# A minibinder for a peptidase A2 domain-containing protein from Odoribacteraceae

Target sequence: MRKKNTGPITVPIEKVELEDHSYHILVAVEINGIAGDMIIDTGASVTVADRQLFPRFEEPEEAVKIQSGSITGEIKDVQVMHTESFQIGSIQLQEMCIALIDLDYVNKMYKKHLNRKVIGLLGSDFCIRHGIIIDYPHLTLTISQQD

Starting binder: HRRLTRRERQVQIVLEAARERLAELAKRLRVSAFEVQIISARRNEFWAAARSVDDGRLYLLKVILEGEGPDRKVQLFMLDLSQ

A model of the two together, with the target as the first chain:
Amino acid sequence: MRKKNTGPITVPIEKVELEDHSYHILVAVEINGIAGDMIIDTGASVTVADRQLFPRFEEPEEAVKIQSGSITGEIKDVQVMHTESFQIGSIQLQEMCIALIDLDYVNKMYKKHLNRKVIGLLGSDFCIRHGIIIDYPHLTLTISQQD
Amino acid sequence: HRRLTRRERQVQIVLEAARERLAELAKRLRVSAFEVQIISARRNEFWAAARSVDDGRLYLLKVILEGEGPDRKVQLFMLDLSQ
Repeated sequence: MRKKNTGPITVPIEKVELEDHSYHILVAVEINGIAGDMIIDTGASVTVADRQLFPRFEEPEEAVKIQSGSITGEIKDVQVMHTESFQIGSIQLQEMCIALIDLDYVNKMYKKHLNRKVIGLLGSDFCIRHGIIIDYPHLTLTISQQD
Repeated sequence: HRRLTRRERQVQIVLEAARERLAELAKRLRVSAFEVQIISARRNEFWAAARSVDDGRLYLLKVILEGEGPDRKVQLFMLDLSQ
């Protein structure tokens, strides 16, 4: 195992068809020891994880309000987590900052069809940072940049 | 005229650096203005919540600043939280 090498790493992905004949791409990951699938969602700009699976998150730094009084209540239901570990294939990525949102709507869909646990969405921020290449004919994902 | 806290100064730097990107986003979303609250800031990575003043839609923004000074590169990522 060459795992001190920074060369590209290729992992398998799975194409799944949903009820409306749309297709999603799943990749297996492990975040803070919790294994599951992430949906590769290039329409979502930001990578997120399921808040219900990560209840011990870091509290955000004190927020600075730009336009107080104009916001009805604080926006405190949006939280971020700095991962302790993020593993995809044979790669352990450095500490990442991931948003936590409720993914019940996603998991209702996937439980019905696949008996699978979706733990998050990989957004374009992840894909751009890591030089992601998706090979649909071979159902693989290549990670070109690990840092 | 008031003195900004260290945190407020950091926020102003981020918002100023991201001004063009934020304007492009507002135009694309047909939003008159955002109410923005910074959620997290570490090193060069900043997370913010933005609420449209027009209809209250909530967006999560991630701003990455690479480099320093006027040649700083700015990346803006967005997720619509209203669904």

Every structure here was computed, and every statement about binding is inferred from those predictions rather than measured.

## The first strand and the C-terminus

The first step, V36I, was predicted to leave binding about the same. V36, in the binder's first strand, had no consistent partner, and the larger isoleucine only grazed target I66 and I71. The starting design remained the current lead.

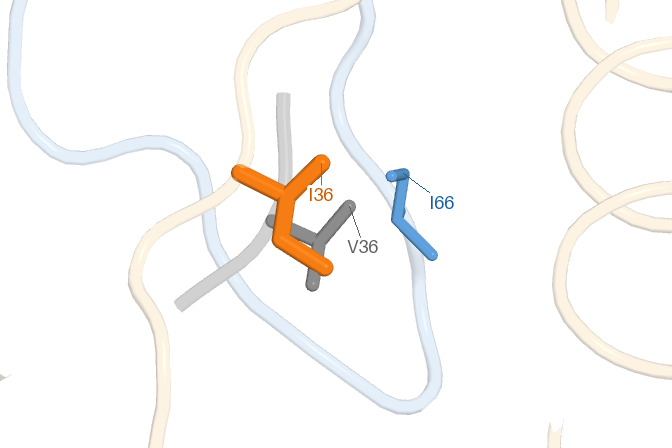
V36I beside target I66, with the old side chain gray, the new one orange and target residues blue. In every panel, a dashed line is a polar contact in that particular model; the discussion ignores those that don't recur across predictions.

Q83M, at the binder's C-terminus, also made little difference to predicted binding and was not kept. The glutamine had made no lasting contact, and methionine merely brushed target Y105. Binder I39 and S40 settled against target V80, without evident benefit.

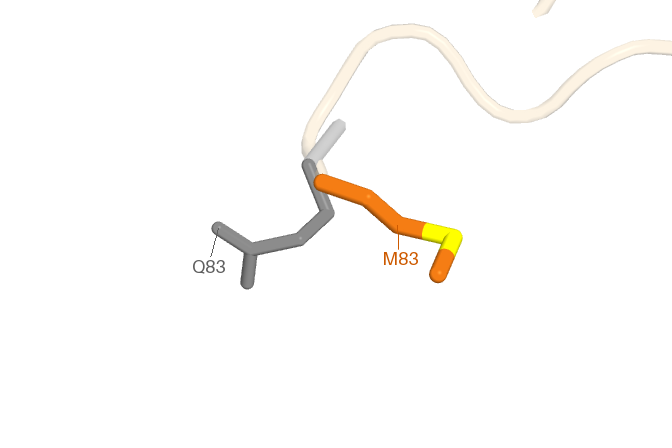
Q83M, with no target residue close enough to be drawn.

## The second, third and fourth strands

With L60E, the binder was predicted to bind about as tightly as before, though in a different pose. The third-strand leucine had lightly touched target V46, V78 and A99, whereas glutamate lay near the like-charged target D41. The contacts did not explain why this was tolerated, and leucine stayed.

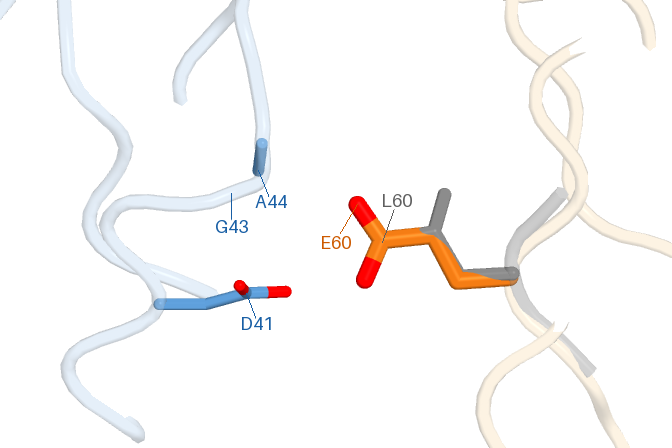
L60E near target D41, G43 and A44, with the old binder laid onto the new pose.

K62Q and F77Q together gave a design predicted to bind more weakly. Binder K62, in the third strand, had formed a salt bridge with target D125, while F77, in the fourth, had rested against target S45, S124, D125 and I128. Glutamine offers neither the charge nor the aromatic surface, so either loss could have mattered. The variant could not be placed reliably and was dropped.

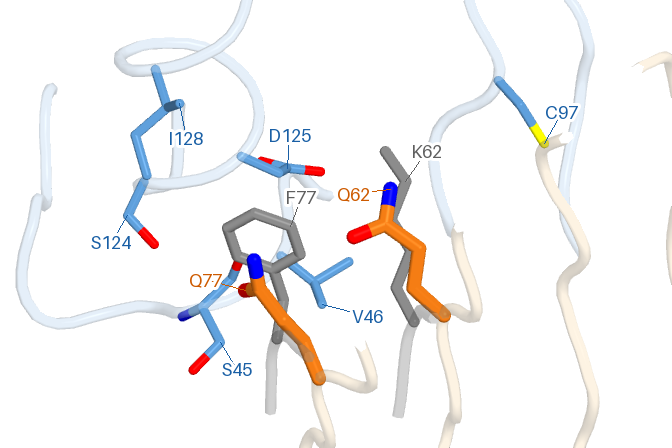
F77Q and K62Q with target S45, V46, C97, S124, D125 and I128.

Weaker binding was also predicted for E45W with L76I. Binder E45, in the second strand, had sat just within reach of target C97 and R129, while fourth-strand L76 had no regular partner. The variant's pose was uncertain, and the two mutations could not be judged separately.

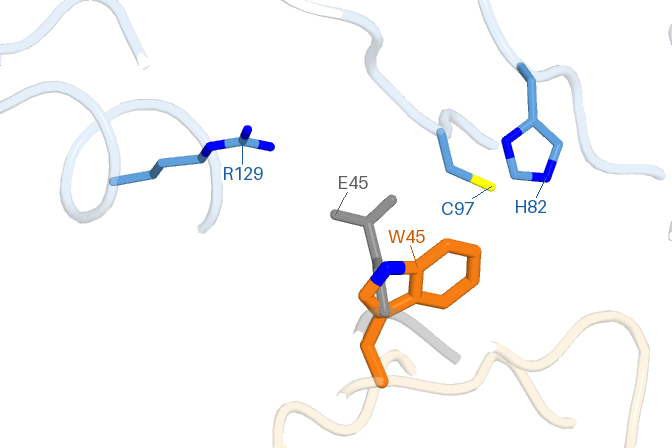
E45W with target H82, C97 and R129.

E45S alone was likewise predicted to bind more weakly than the current lead, again without a trustworthy pose. Since a small replacement also fared poorly, tryptophan's bulk was probably not the whole story. Both variants removed a negative charge near target R129, suggesting that this attraction mattered. E45 was retained.

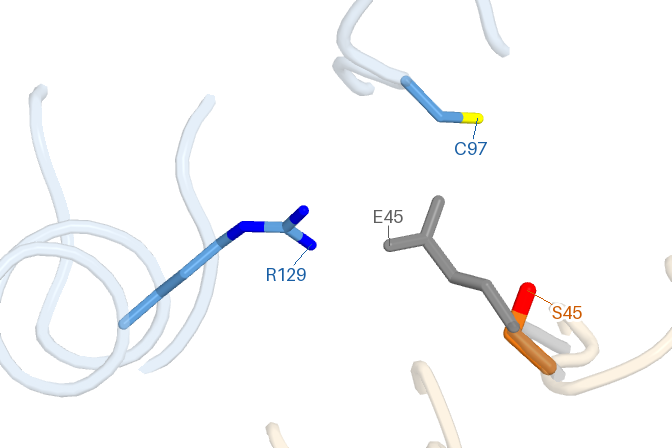
E45S with target C97 and R129, the variant laid onto the earlier design's pose.

## The first strand and the turn beyond it

Predicted binding hardly moved with E35Q, which was set aside. The first-strand glutamate had skimmed target S70 and I71, and glutamine kept only the light touch on I71. A salt bridge appeared between binder R43 and target E95, but brought no overall gain.

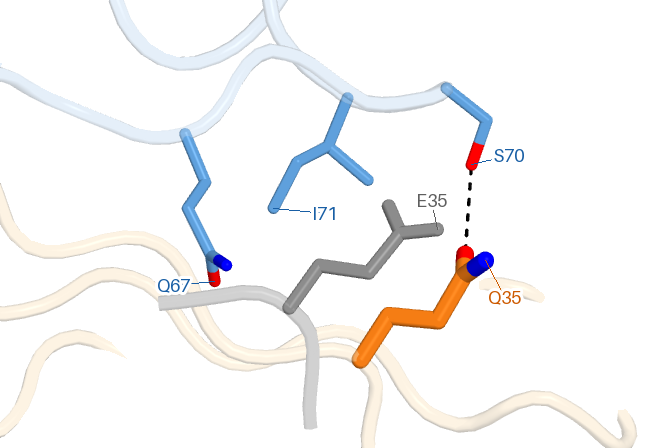
E35Q with target Q67, S70 and I71.

V36A was predicted to bind much more tightly and became the current lead. Where valine had no stable contact, alanine just reached target S68. Elsewhere, binder R7 gained packing and a salt bridge with target E62, and S40 met target V80, while binder W47 lost target I98 and A99.

Alanine's own contact seemed too slight to explain so large a gain. Given that isoleucine had performed like valine, removing a branched side chain may have let the strand settle differently against the neighbouring target loop.

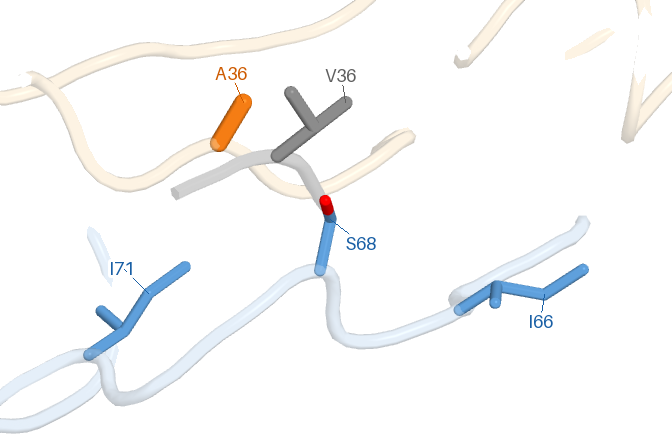
V36A with target I66, S68 and I71.

The next step combined S40A and R43G, and the design was predicted to bind more tightly still. Alanine kept serine's contact with target V80, offering a nonpolar group to a nonpolar partner. Glycine gave up R43's salt bridge with target E95, but may have suited the turn after the first strand.

Binder L15 now met target I66, and Q37 lay against target E74 and hydrogen-bonded to the backbone of I75, while binder R7 lost its packing with target E62. Neither mutation could be credited alone, and both joined V36A in the current lead.

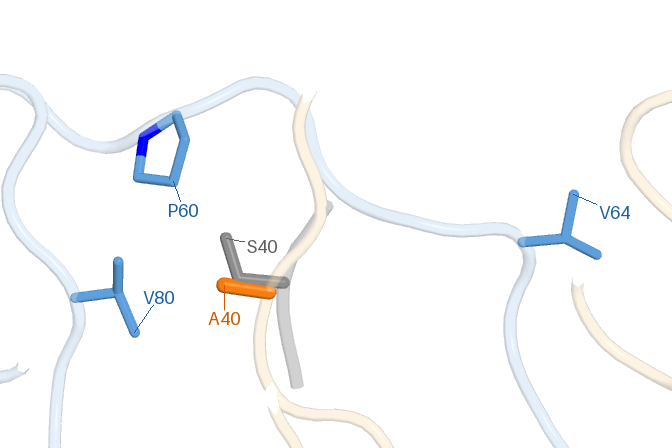
S40A with target P60, V64 and V80.

I39A was predicted to weaken binding and was discarded. The first-strand isoleucine had spanned target V78 and V80, but alanine reached only V78. Binder A49 also picked up V78, apparently too little to make up for the lost hydrophobic coverage.

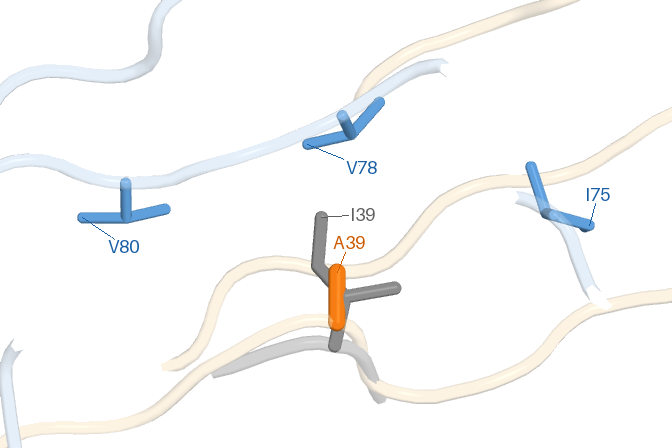
I39A with target I75, V78 and V80.

## Around the first two strands

A48V left predicted binding essentially unchanged and was not adopted. Neither alanine nor valine at this second-strand position engaged the target, so the extra bulk added nothing to the interface.

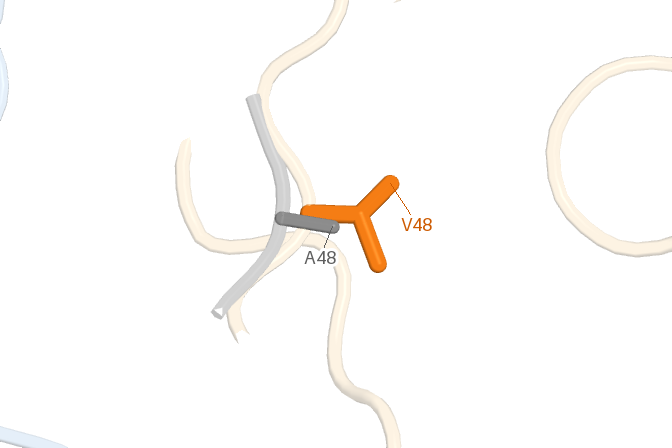
A48V, with no target residue close enough to be drawn.

The design carrying E35A and R51L was predicted to bind far more weakly. In the current lead, binder E35 lay against target S70 and hydrogen-bonded to T72, while second-strand R51 formed a salt bridge with target D77. Both replacements leaned on target I71 instead. Binder Q37 also lost target E74 and its hydrogen bond to I75, and binder I39 lost target V80.

Trading polar anchors for hydrophobic contact seemed to disturb this whole edge, though the effect could not be assigned to one mutation. Neither was kept.

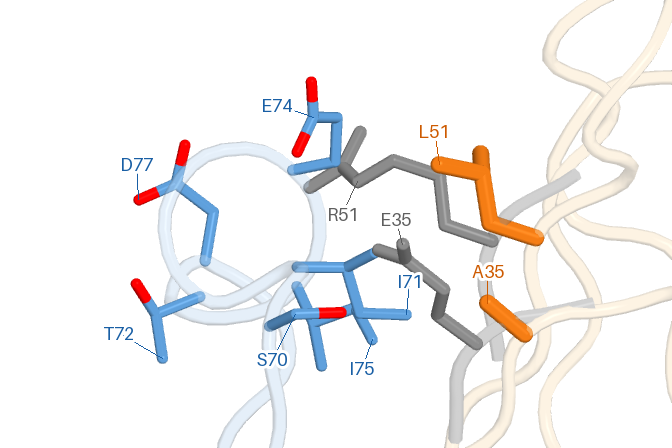
E35A and R51L with target S70, I71, T72, E74, I75 and D77.

For A33S, the prediction was no real change in binding. This binder loop position had no persistent target partner with or without the hydroxyl, and alanine stayed.

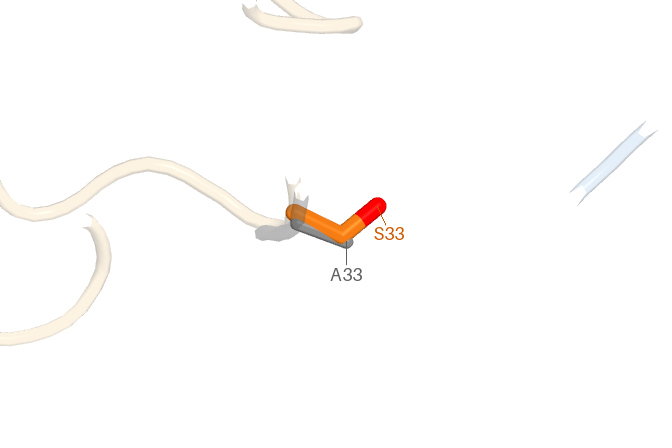
A33S, with no target residue close enough to be drawn.

## The first and fourth strands

I38R paired with F77Q was predicted to bind much more weakly, and was rejected. Binder I38 had made glancing contact with target A63 and I66, while F77 still covered target S45, S124, D125 and I128. No dependable pose emerged for the variant. Both designs containing F77Q had now lost ground, which pointed to the aromatic ring, but that mutation was never tested alone. A long, charged arginine beside nonpolar residues could also have contributed.

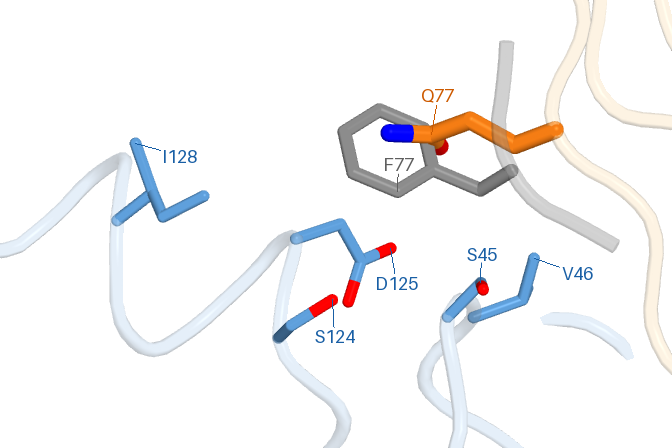
F77Q with target S45, V46, S124, D125 and I128.

E35Q, tried again in the current lead, once more had little effect on predicted binding and was not retained. Glutamine gave up the contacts with target S70 and T72 and only brushed target I75. Neither the charge nor the hydrogen bond therefore seemed essential, which cast some suspicion on R51L in the earlier pair, although E35A was never isolated.

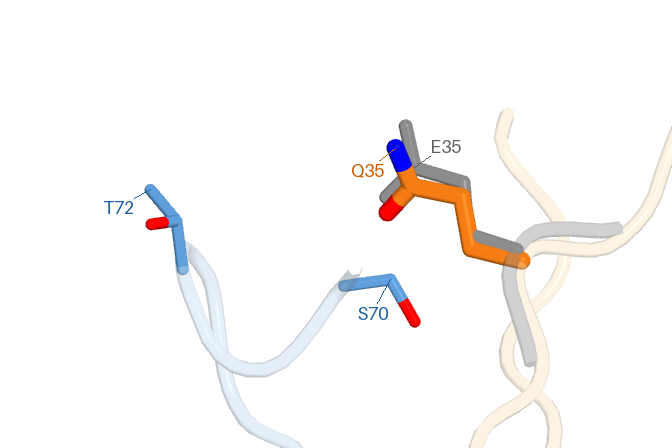
E35Q with target S70 and T72.

## The first helix and the C-terminal loop

Binding was predicted to stay much the same with E8S. Neither side chain at this position in the binder's first helix held on to the target, and the current lead stood.

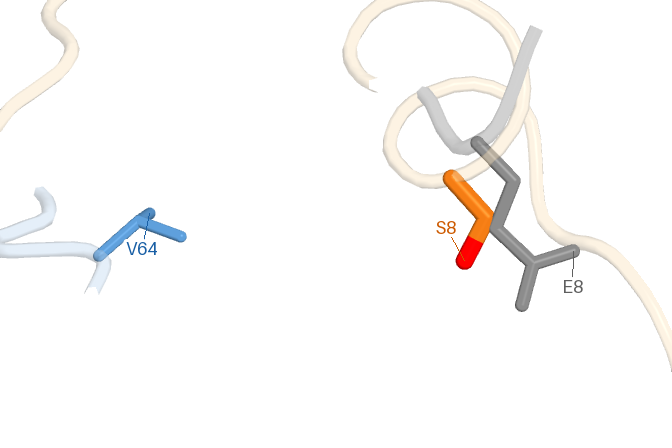
E8S with target V64.

L81R was predicted to bind far more weakly. This leucine in the binder's C-terminal loop had nestled against target V78 and I101, whereas arginine found no lasting partner, probably because its charge was ill suited to that hydrophobic patch. Binder L58 gained target I75, but binder I39 lost target V80, and the salt bridges from binder R42 and R51 to target E95 and D77 disappeared. Leucine was kept.

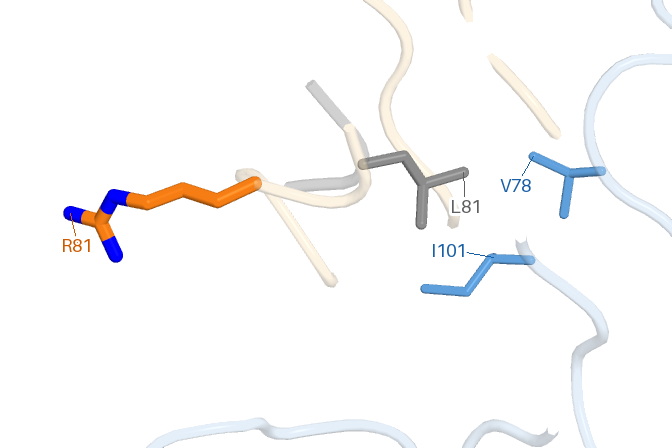
L81R with target V78 and I101.

## What this target wants from a binder

The best design carried V36A, S40A and R43G. It was predicted to bind much more tightly than the starting design, with a confidently modelled interface.

Final binder: HRRLTRRERQVQIVLEAARERLAELAKRLRVSAFEAQIIAARGNEFWAAARSVDDGRLYLLKVILEGEGPDRKVQLFMLDLSQ

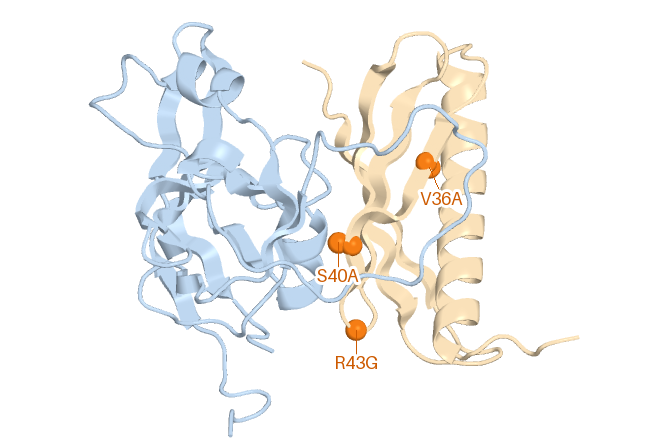
The whole final complex, with the target pale blue, the binder pale orange and the side chains that differ from the start as orange spheres.

The predictions favor substantial hydrophobic side chains over target V78, V80 and I101. Binder I39 and L81 had the most direct support, since shrinking the first or putting a charge on the second weakened predicted binding. In the model, binder W47 also covered target V80 and C97, L79 covered target A44, V46 and V48, and F77 lay between target S45 and I128. An aromatic ring at binder position 77 looks worth keeping, though the evidence came only from paired mutations.

Around this core, the predictions favor complementary charges: binder E45 with target R129, K62 with D125, R51 with D77 and R42 with E95. Only E45 was changed on its own. Modelled hydrogen bonds from binder Q37, A41 and M78 to target I75, E61 and S45, respectively, added further anchors.

Small residues are favored along the first strand and its turn: alanine at binder position 36 above all, and A40 with G43 as a pair. The substitutions tried at binder positions 8, 33, 48 and 83 offered little. The predictions argue against placing charge on the patch at target V78 and I101, trimming binder I39, removing the acid at binder position 45, or making binder positions 35 and 51 both nonpolar.